# Fitting a minibinder to a positively charged site on an HxlR family regulator

A surface rich in arginine and lysine poses a chemical problem: its charges are already well solvated, so a binder must make up for whatever water it displaces. The site considered here, on a DNA-binding HxlR family transcriptional regulator from Acidobacteriaceae, sets such residues beside a hydrophobic loop.

Target sequence: MDDLKDEAARKPNRMQRDPNQRVGAQNVDSGYNRRASLSIDVLFQSKWRVQILCAMRPGPVRLGQLARLIPGASKKMLTQNLRKLEVDGIIVREDLSEIVLHIEYGLKDEVRDSVCALLDHLAEWGGSYLSQSRTDKE

Starting minibinder, 77 residues: EATLKDFLELLLDAVKGDYDPDDEKRVFKQVAEAFPGNPKVQKLIEKAQKLVKKGDVTEKALEEFRKEIQKVAQENQ

Predicted starting complex, target first:
């Protein structure tokens, strides 16, 4: 396991092939592919969207907090992505000003649980992938 | 009713990066119009604008600016 330049180990799909398995390309559901691709187009178009959504898991944020949590993203990039997420119905921009201007951004209540669940699955998959990669090197 | 302290808080929030570029412009204009001809306030506006333009404001720079705000707020008591 630890010394192989296995061509199967280099492929993204590490599925074991069962020679008795009779299903193949005809099991590809174009509706499934479209639904999965839509999630990528809406939530994961850029690495900034994923990081923005992760930063909002605990609760609403101000733009300055977001910039400090995501070093390398310019304010312009953050505001562009926040606007697109708002237009797509994923986040809300709340004006909570009383005496001084106070703007917060947070996950829209209608999608909060589903977006957080998706982020949790991505984090689990990424953690599992890293563990397998380290084990292959041992 | 808005006070000098409230207007100076707007500058602090701008330096923290809490406003998008359109809101930044409105904040700086609002503070300048509220205290026309006040040299200490104008100096704070200019410092805030430089910090915002530079970007990536360090915690040290932010704390120094907070202390300057507090000094100007106290001197106008």
């Amino acid at each position: 396991m630890d010394d192989l330049k296995d061509e199967a180990a280099r492929k993204p799909n590490r599925m074991q092939r069962d020679p008795n398995q009779r299903v193949g390309a005809q099991n590809v559901d174009s509706g499934y592919n479209r639904r999965a691709s839509l999630s990528i187009d809406v939530l994961f178009q850029s690495k900034w969207r994923v990081q923005i959504l992760c930063a909002m898991r605990p609760g609403p944020v101000r733009l300055g907090q977001l910039a400090r949590l995501i070093p390398g993203a310019s304010k312009k990039m953050l505001t562009q992505n926040l606007r697109k997420l708002e237009v797509d119905g994923i986040i809300v921009r709340e004006d909570l000003s009383e005496i001084v201007l106070h703007i917060e951004y947070g996950l829209k209540d209608e999608v909060r649980d589903s977006v957080c669940a998706l982020l949790d699955h991505l984090a689990e998959w990424g953690g599992s992938y890293l563990s397998q990669s380290r084990t292959d090197k041992e | 009713e808005a006070t000098l302290k409230d207007f100076l808080e707007l500058l602090l929030d701008a330096v923290k990066g809490d406003y998008d570029p359109d809101d930044e412009k409105r904040v700086f204009k609002q503070v300048a119009e509220a205290f026309p001809g006040n040299p200490k306030v104008q100096k704070l506006i200019e410092k805030a604008q430089k910090l915002v333009k530079k970007g990536d404001v360090t915690e040290k720079a932010l704390e120094e600016f907070r202390k300057e705000i507090q000094k100007v707020a106290q001197e106008n008591q």

The target's basic residues at this site are Arg62, Arg68, Lys75 and Arg93, and its hydrophobic loop carries Ile99, Val100 and Leu101. Each design is compared with the template, meaning the best design so far. All structures and binding effects are computed rather than measured, and may be mistaken.

## 1. E24Q

E24Q, in the binder's second helix, is predicted to be very harmful. In the template, Glu24 forms a salt bridge with target Lys75; with Gln24, the binder cannot be placed reliably. Glutamine keeps roughly the same size and can still form hydrogen bonds, which suggests that the negative charge matters.

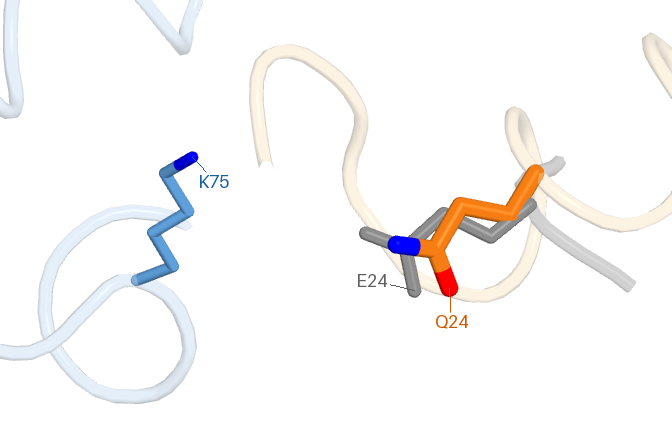
E24Q beside target Lys75, with the old side chain in gray, the new one in orange and the target in blue. The close-ups each come from a single predicted structure, whose polar contacts are dashed; the text goes by what most predictions agree on, which may be fewer bonds.

## 2. G17F

The binder loop mutation G17F is predicted to be severely harmful. Gly17 makes a backbone-to-backbone hydrogen bond with target Gly64, whereas the mutant has no dependable binding geometry. Such a close approach probably leaves little room for a phenyl ring, and the loop may also need glycine's unusual backbone freedom.

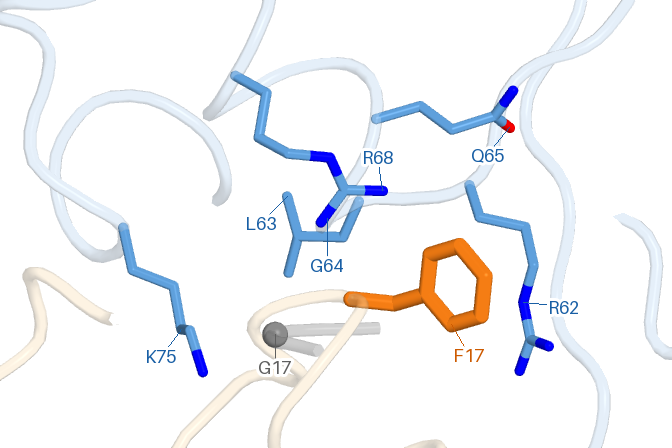
G17F overlaid on the template's pose, among target Arg62, Leu63, Gly64, Gln65, Arg68 and Lys75.

## 3. D6I

In the binder's first helix, D6I is predicted to be very harmful. Asp6 rests against target Ile99, so a hydrophobic replacement looks reasonable, yet no convincing complex emerges. The contact does not explain why, and a nonpolar neighbour is evidently no guarantee that a nonpolar residue will suit.

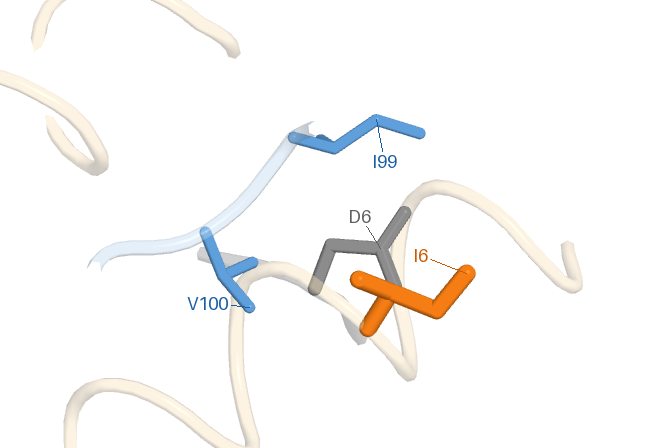
D6I with target Ile99 and Val100.

## 4. D13E

D13E, also in the first helix, is predicted to be strongly harmful. The binder's Asp13 pairs with target Arg62 in a salt bridge. Glutamate preserves the charge and adds just a methylene group, but the binding mode becomes uncertain. The bridge may depend on holding the carboxylate at aspartate's shorter reach.

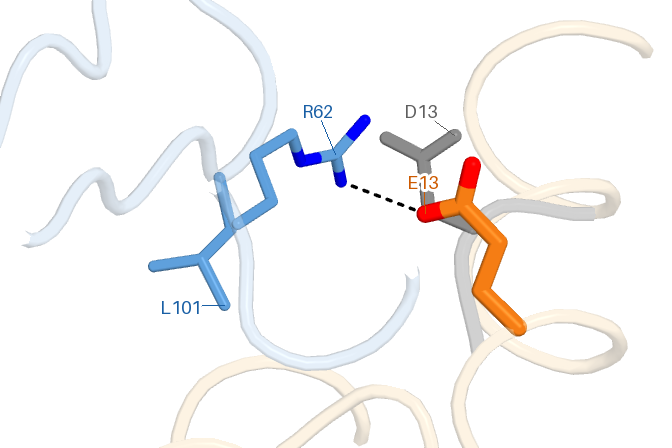
D13E with target Arg62 and Leu101.

## 5. V52K

The third-helix mutation V52K is predicted to be very harmful. The binder's Val52 only grazes target Lys75, and with lysine there the complex is poorly defined. One plausible cause is repulsion, since the new positive charge would lie near a target lysine.

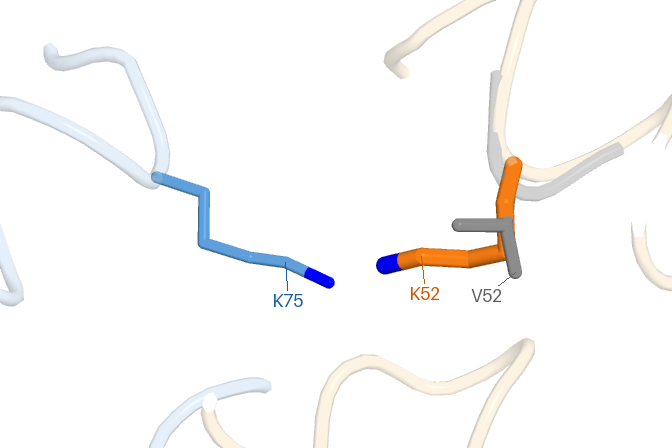
V52K superimposed on the template's pose, with target Lys75.

## 6. E9W

E9W, in the first helix, is predicted to be harmful. The binder's Glu9 lightly brushes target Val100, while Trp9 finds no lasting partner. Elsewhere, binder Ala2 settles against target Ile99 and binder Val27 against target Leu101, but binder Asp6 loses its contact with Ile99. The large ring seems to shift the packing around the hydrophobic loop without contributing any itself.

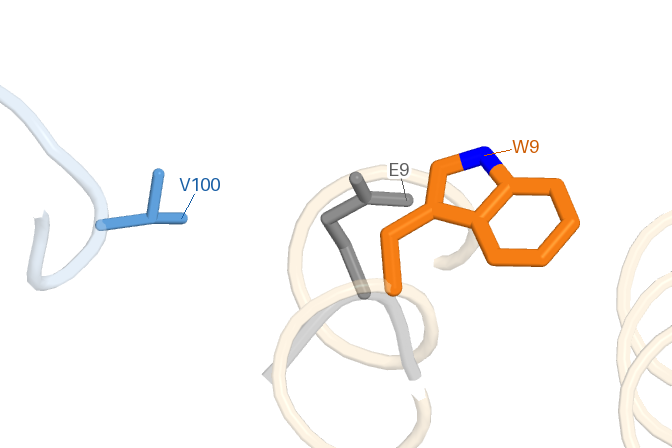
E9W with target Val100.

## 7. E24D

Shortening the second-helix acid through E24D is predicted to be highly harmful. The template's salt bridge to target Lys75 gives way to an uncertain arrangement of the chains, although the charge is retained. Taken with E24Q, this suggests that the position needs both a carboxylate and the length to deliver it.

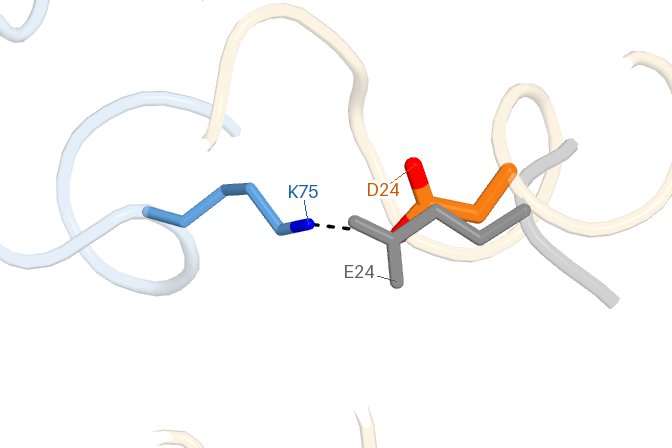
E24D with target Lys75.

## 8. D23W

D23W is predicted to be very harmful. From the binder's second helix, Asp23 forms a salt bridge with target Arg93 and lies against target Leu101; the tryptophan design cannot be positioned with confidence. An indole could in principle pack against leucine, but it cannot replace the charge pair and may be too bulky here.

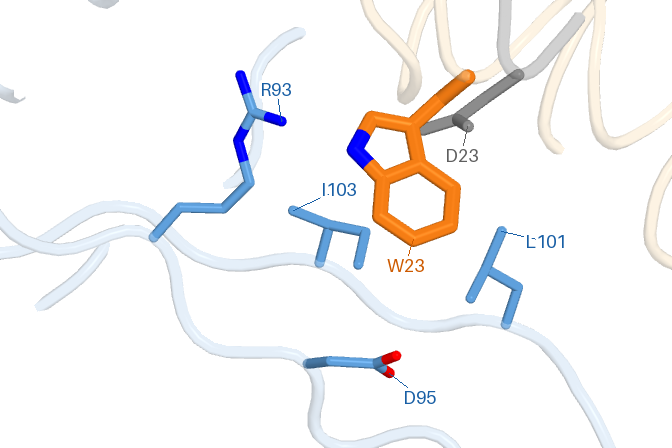
D23W among target Arg93, Asp95, Leu101 and Ile103.

## 9. D56H

D56H, in the loop between the binder's third and fourth helices, is predicted to be helpful. Neither Asp56 nor His56 keeps in touch with the target, so direct contacts do not explain the gain. An effect on the binder's own loop conformation is possible. The mutation is carried forward, and this design becomes the template.

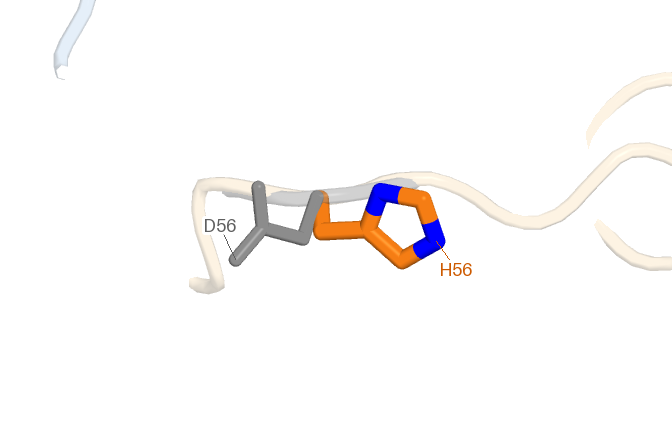
D56H, with no target residue near enough to be drawn.

## 10. K53A

On the His56 template, K53A is predicted to be very harmful. Lys53, in the binder's third helix, has no persistent target contact, yet the alanine design yields no reliable complex. No lost interface contact accounts for this result.

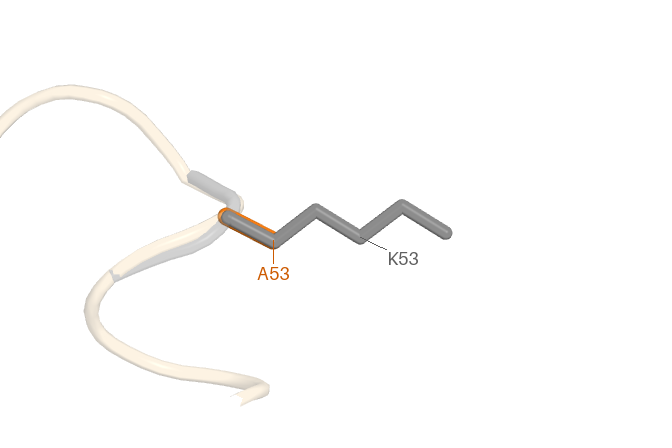
K53A overlaid on the template's pose, with no target residue close enough to show.

## 11. L62I

L62I, in the binder's fourth helix, is predicted to be harmless, leaving the design about level. Leu62 has no regular target partner, whereas Ile62 just reaches target Arg68, and binder Glu59 gains a salt bridge to that arginine. An added charge pair need not be a net gain, perhaps because it only repays the cost of shedding water. The template keeps Leu62.

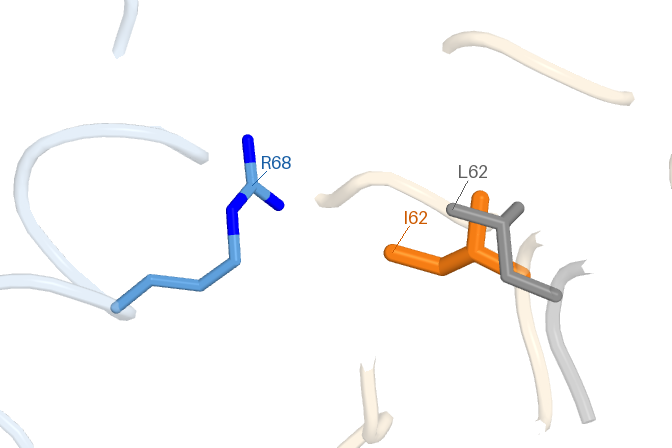
L62I with target Arg68.

## 12. E24L

E24L is predicted to be severely harmful. Leucine cannot reproduce the salt bridge from binder Glu24 to target Lys75, and no trustworthy binding mode is found. An amide, a shorter acid and a hydrocarbon all fare badly here, consistent with a need for charge and reach together.

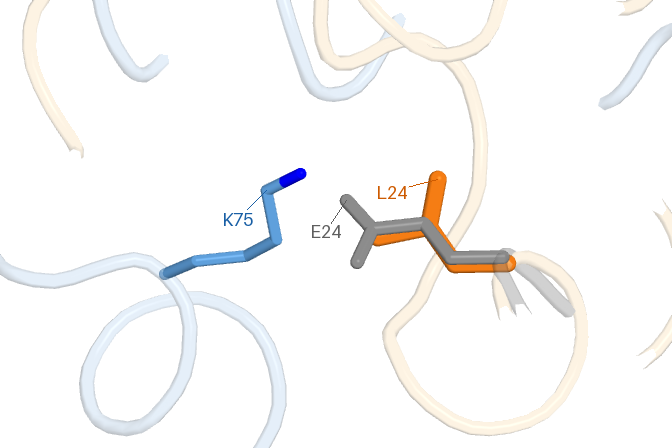
E24L laid over the template's pose, with target Lys75.

## 13. D6S

The mutation D6S is predicted to be very harmful. Where binder Asp6 sits against target Ile99, small, polar serine leaves the complex unresolved, as isoleucine does. Both replacements remove a negative charge, so attraction to the basic site may be involved, although Asp6 makes no salt bridge to the target.

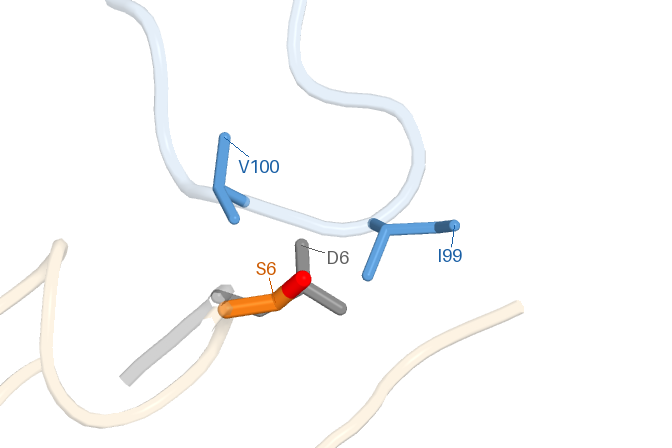
D6S with target Ile99 and Val100.

## 14. Y19W

Exchanging aromatic residues with Y19W is predicted to be strongly harmful. Tyr19, in a binder loop, nestles against target Leu101 and hydrogen-bonds to that residue's backbone, while its own backbone bonds to target Lys75. With Trp19, the binder's placement is doubtful. Tryptophan is larger and lacks the hydroxyl, so it probably cannot combine packing and hydrogen bonding in the same space.

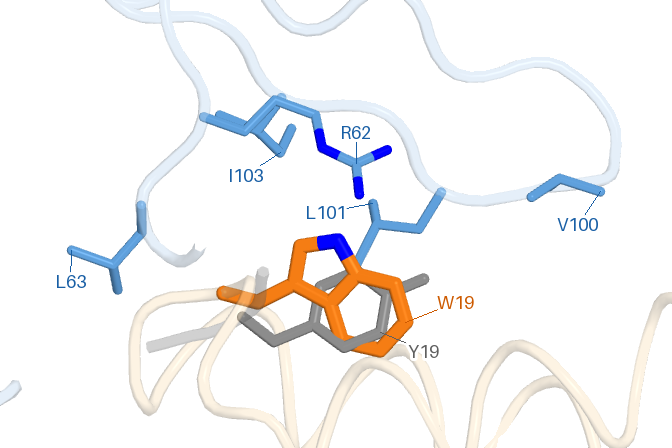
Y19W among target Arg62, Leu63, Val100, Leu101 and Ile103.

## 15. A2M

Near the binder's N terminus, A2M is predicted to be helpful. Ala2 and Met2 both make only glancing contact with target Ile99. A longer, flexible nonpolar side chain may suit the edge of the hydrophobic loop, but the contacts show no clear difference. The template now carries A2M + D56H.

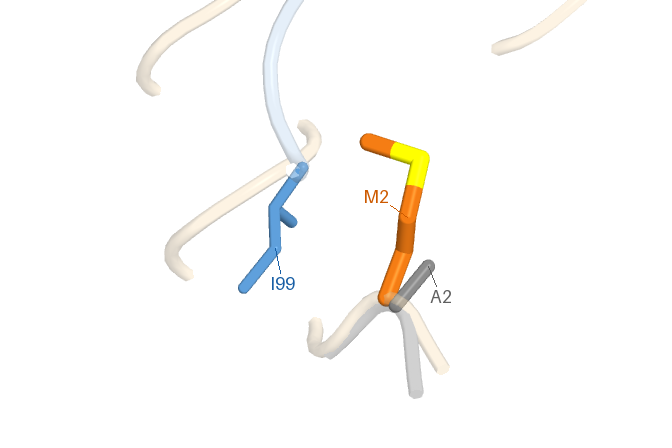
A2M with target Ile99.

## 16. Q70E

Q70E is predicted to be harmless, with essentially no change. Neither Gln70 nor Glu70, in the binder's fourth helix, engages the target consistently. Extra negative charge appears to offer little at a position with no partner, and the mutation is not carried forward.

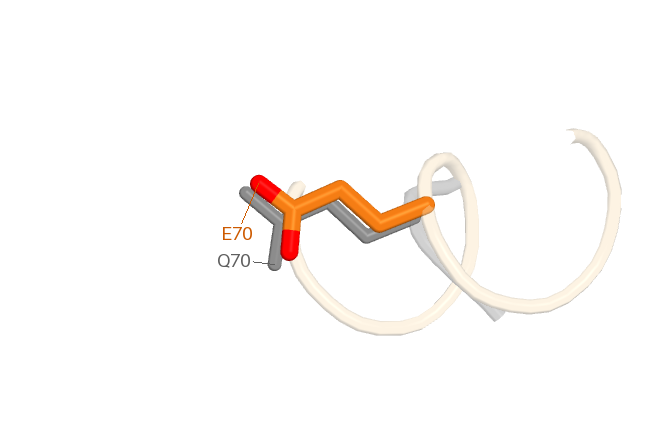
Q70E, with no target residue within drawing distance.

## 17. K53A

Made on the A2M + D56H template, K53A is predicted to be harmless, performing about the same. Neither Lys53 nor Ala53 of the binder holds a target contact. The same mutation is predicted to be very harmful in design 10, whose template differs only at position 2. This could reflect sequence context or variability in the prediction; the contacts do not decide. Lys53 stays.

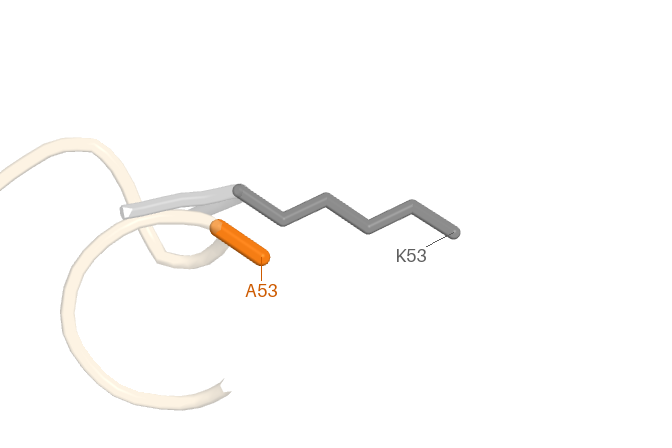
K53A, with no target residue close enough to appear.

## The resulting design

The best design is A2M + D56H, from design 15, and it is predicted to be far better than the start.

Final sequence: EMTLKDFLELLLDAVKGDYDPDDEKRVFKQVAEAFPGNPKVQKLIEKAQKLVKKGHVTEKALEEFRKEIQKVAQENQ

Its interface is modelled with confidence and retains the starting interactions, with binder Asp6 and Glu9 now also resting against target Val100. These added contacts cannot be assigned to either mutation alone.

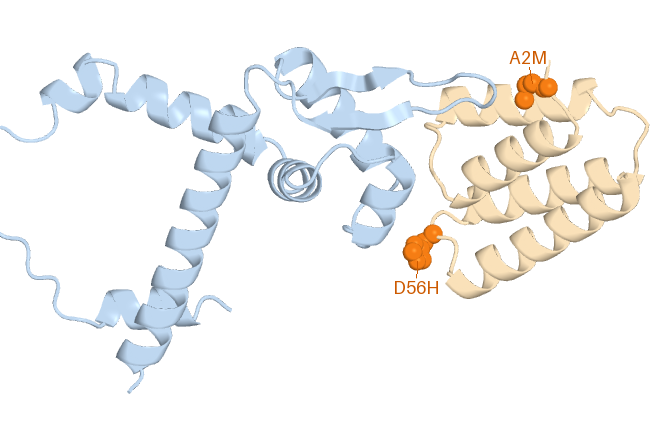
The whole final complex, with the target in pale blue, the binder in pale orange and the side chains changed by A2M + D56H as orange spheres.

## What this target wants from a binder

The predictions favor precisely placed acids. Binder Asp13 and Asp18 pair with target Arg62, binder Asp23 with target Arg93, and binder Glu24 with target Lys75. Length appears to count as well as charge, with aspartate preferred at 13 and glutamate at 24.

They also favor a close-fitting binder loop, with glycine at 17 meeting the backbone of target Gly64 and tyrosine at 19 supplying both a ring and a hydroxyl to target Leu101. The backbone of binder Lys16 bonds to target Arg68, and nonpolar binder Leu10 covers target Val100 and Leu101, though these positions, like Asp18, are untested. Beside target Ile99, aspartate at binder position 6 is preferred to isoleucine or serine.

The changes to avoid, by these predictions, are neutralizing or resizing the tested interface acids, introducing bulky rings at binder positions 9, 17, 19 or 23, and placing lysine at 52. The predicted gains come from Met2 and His56, outside the central contacts, while the charge pairs and loop hydrogen bonds stay intact.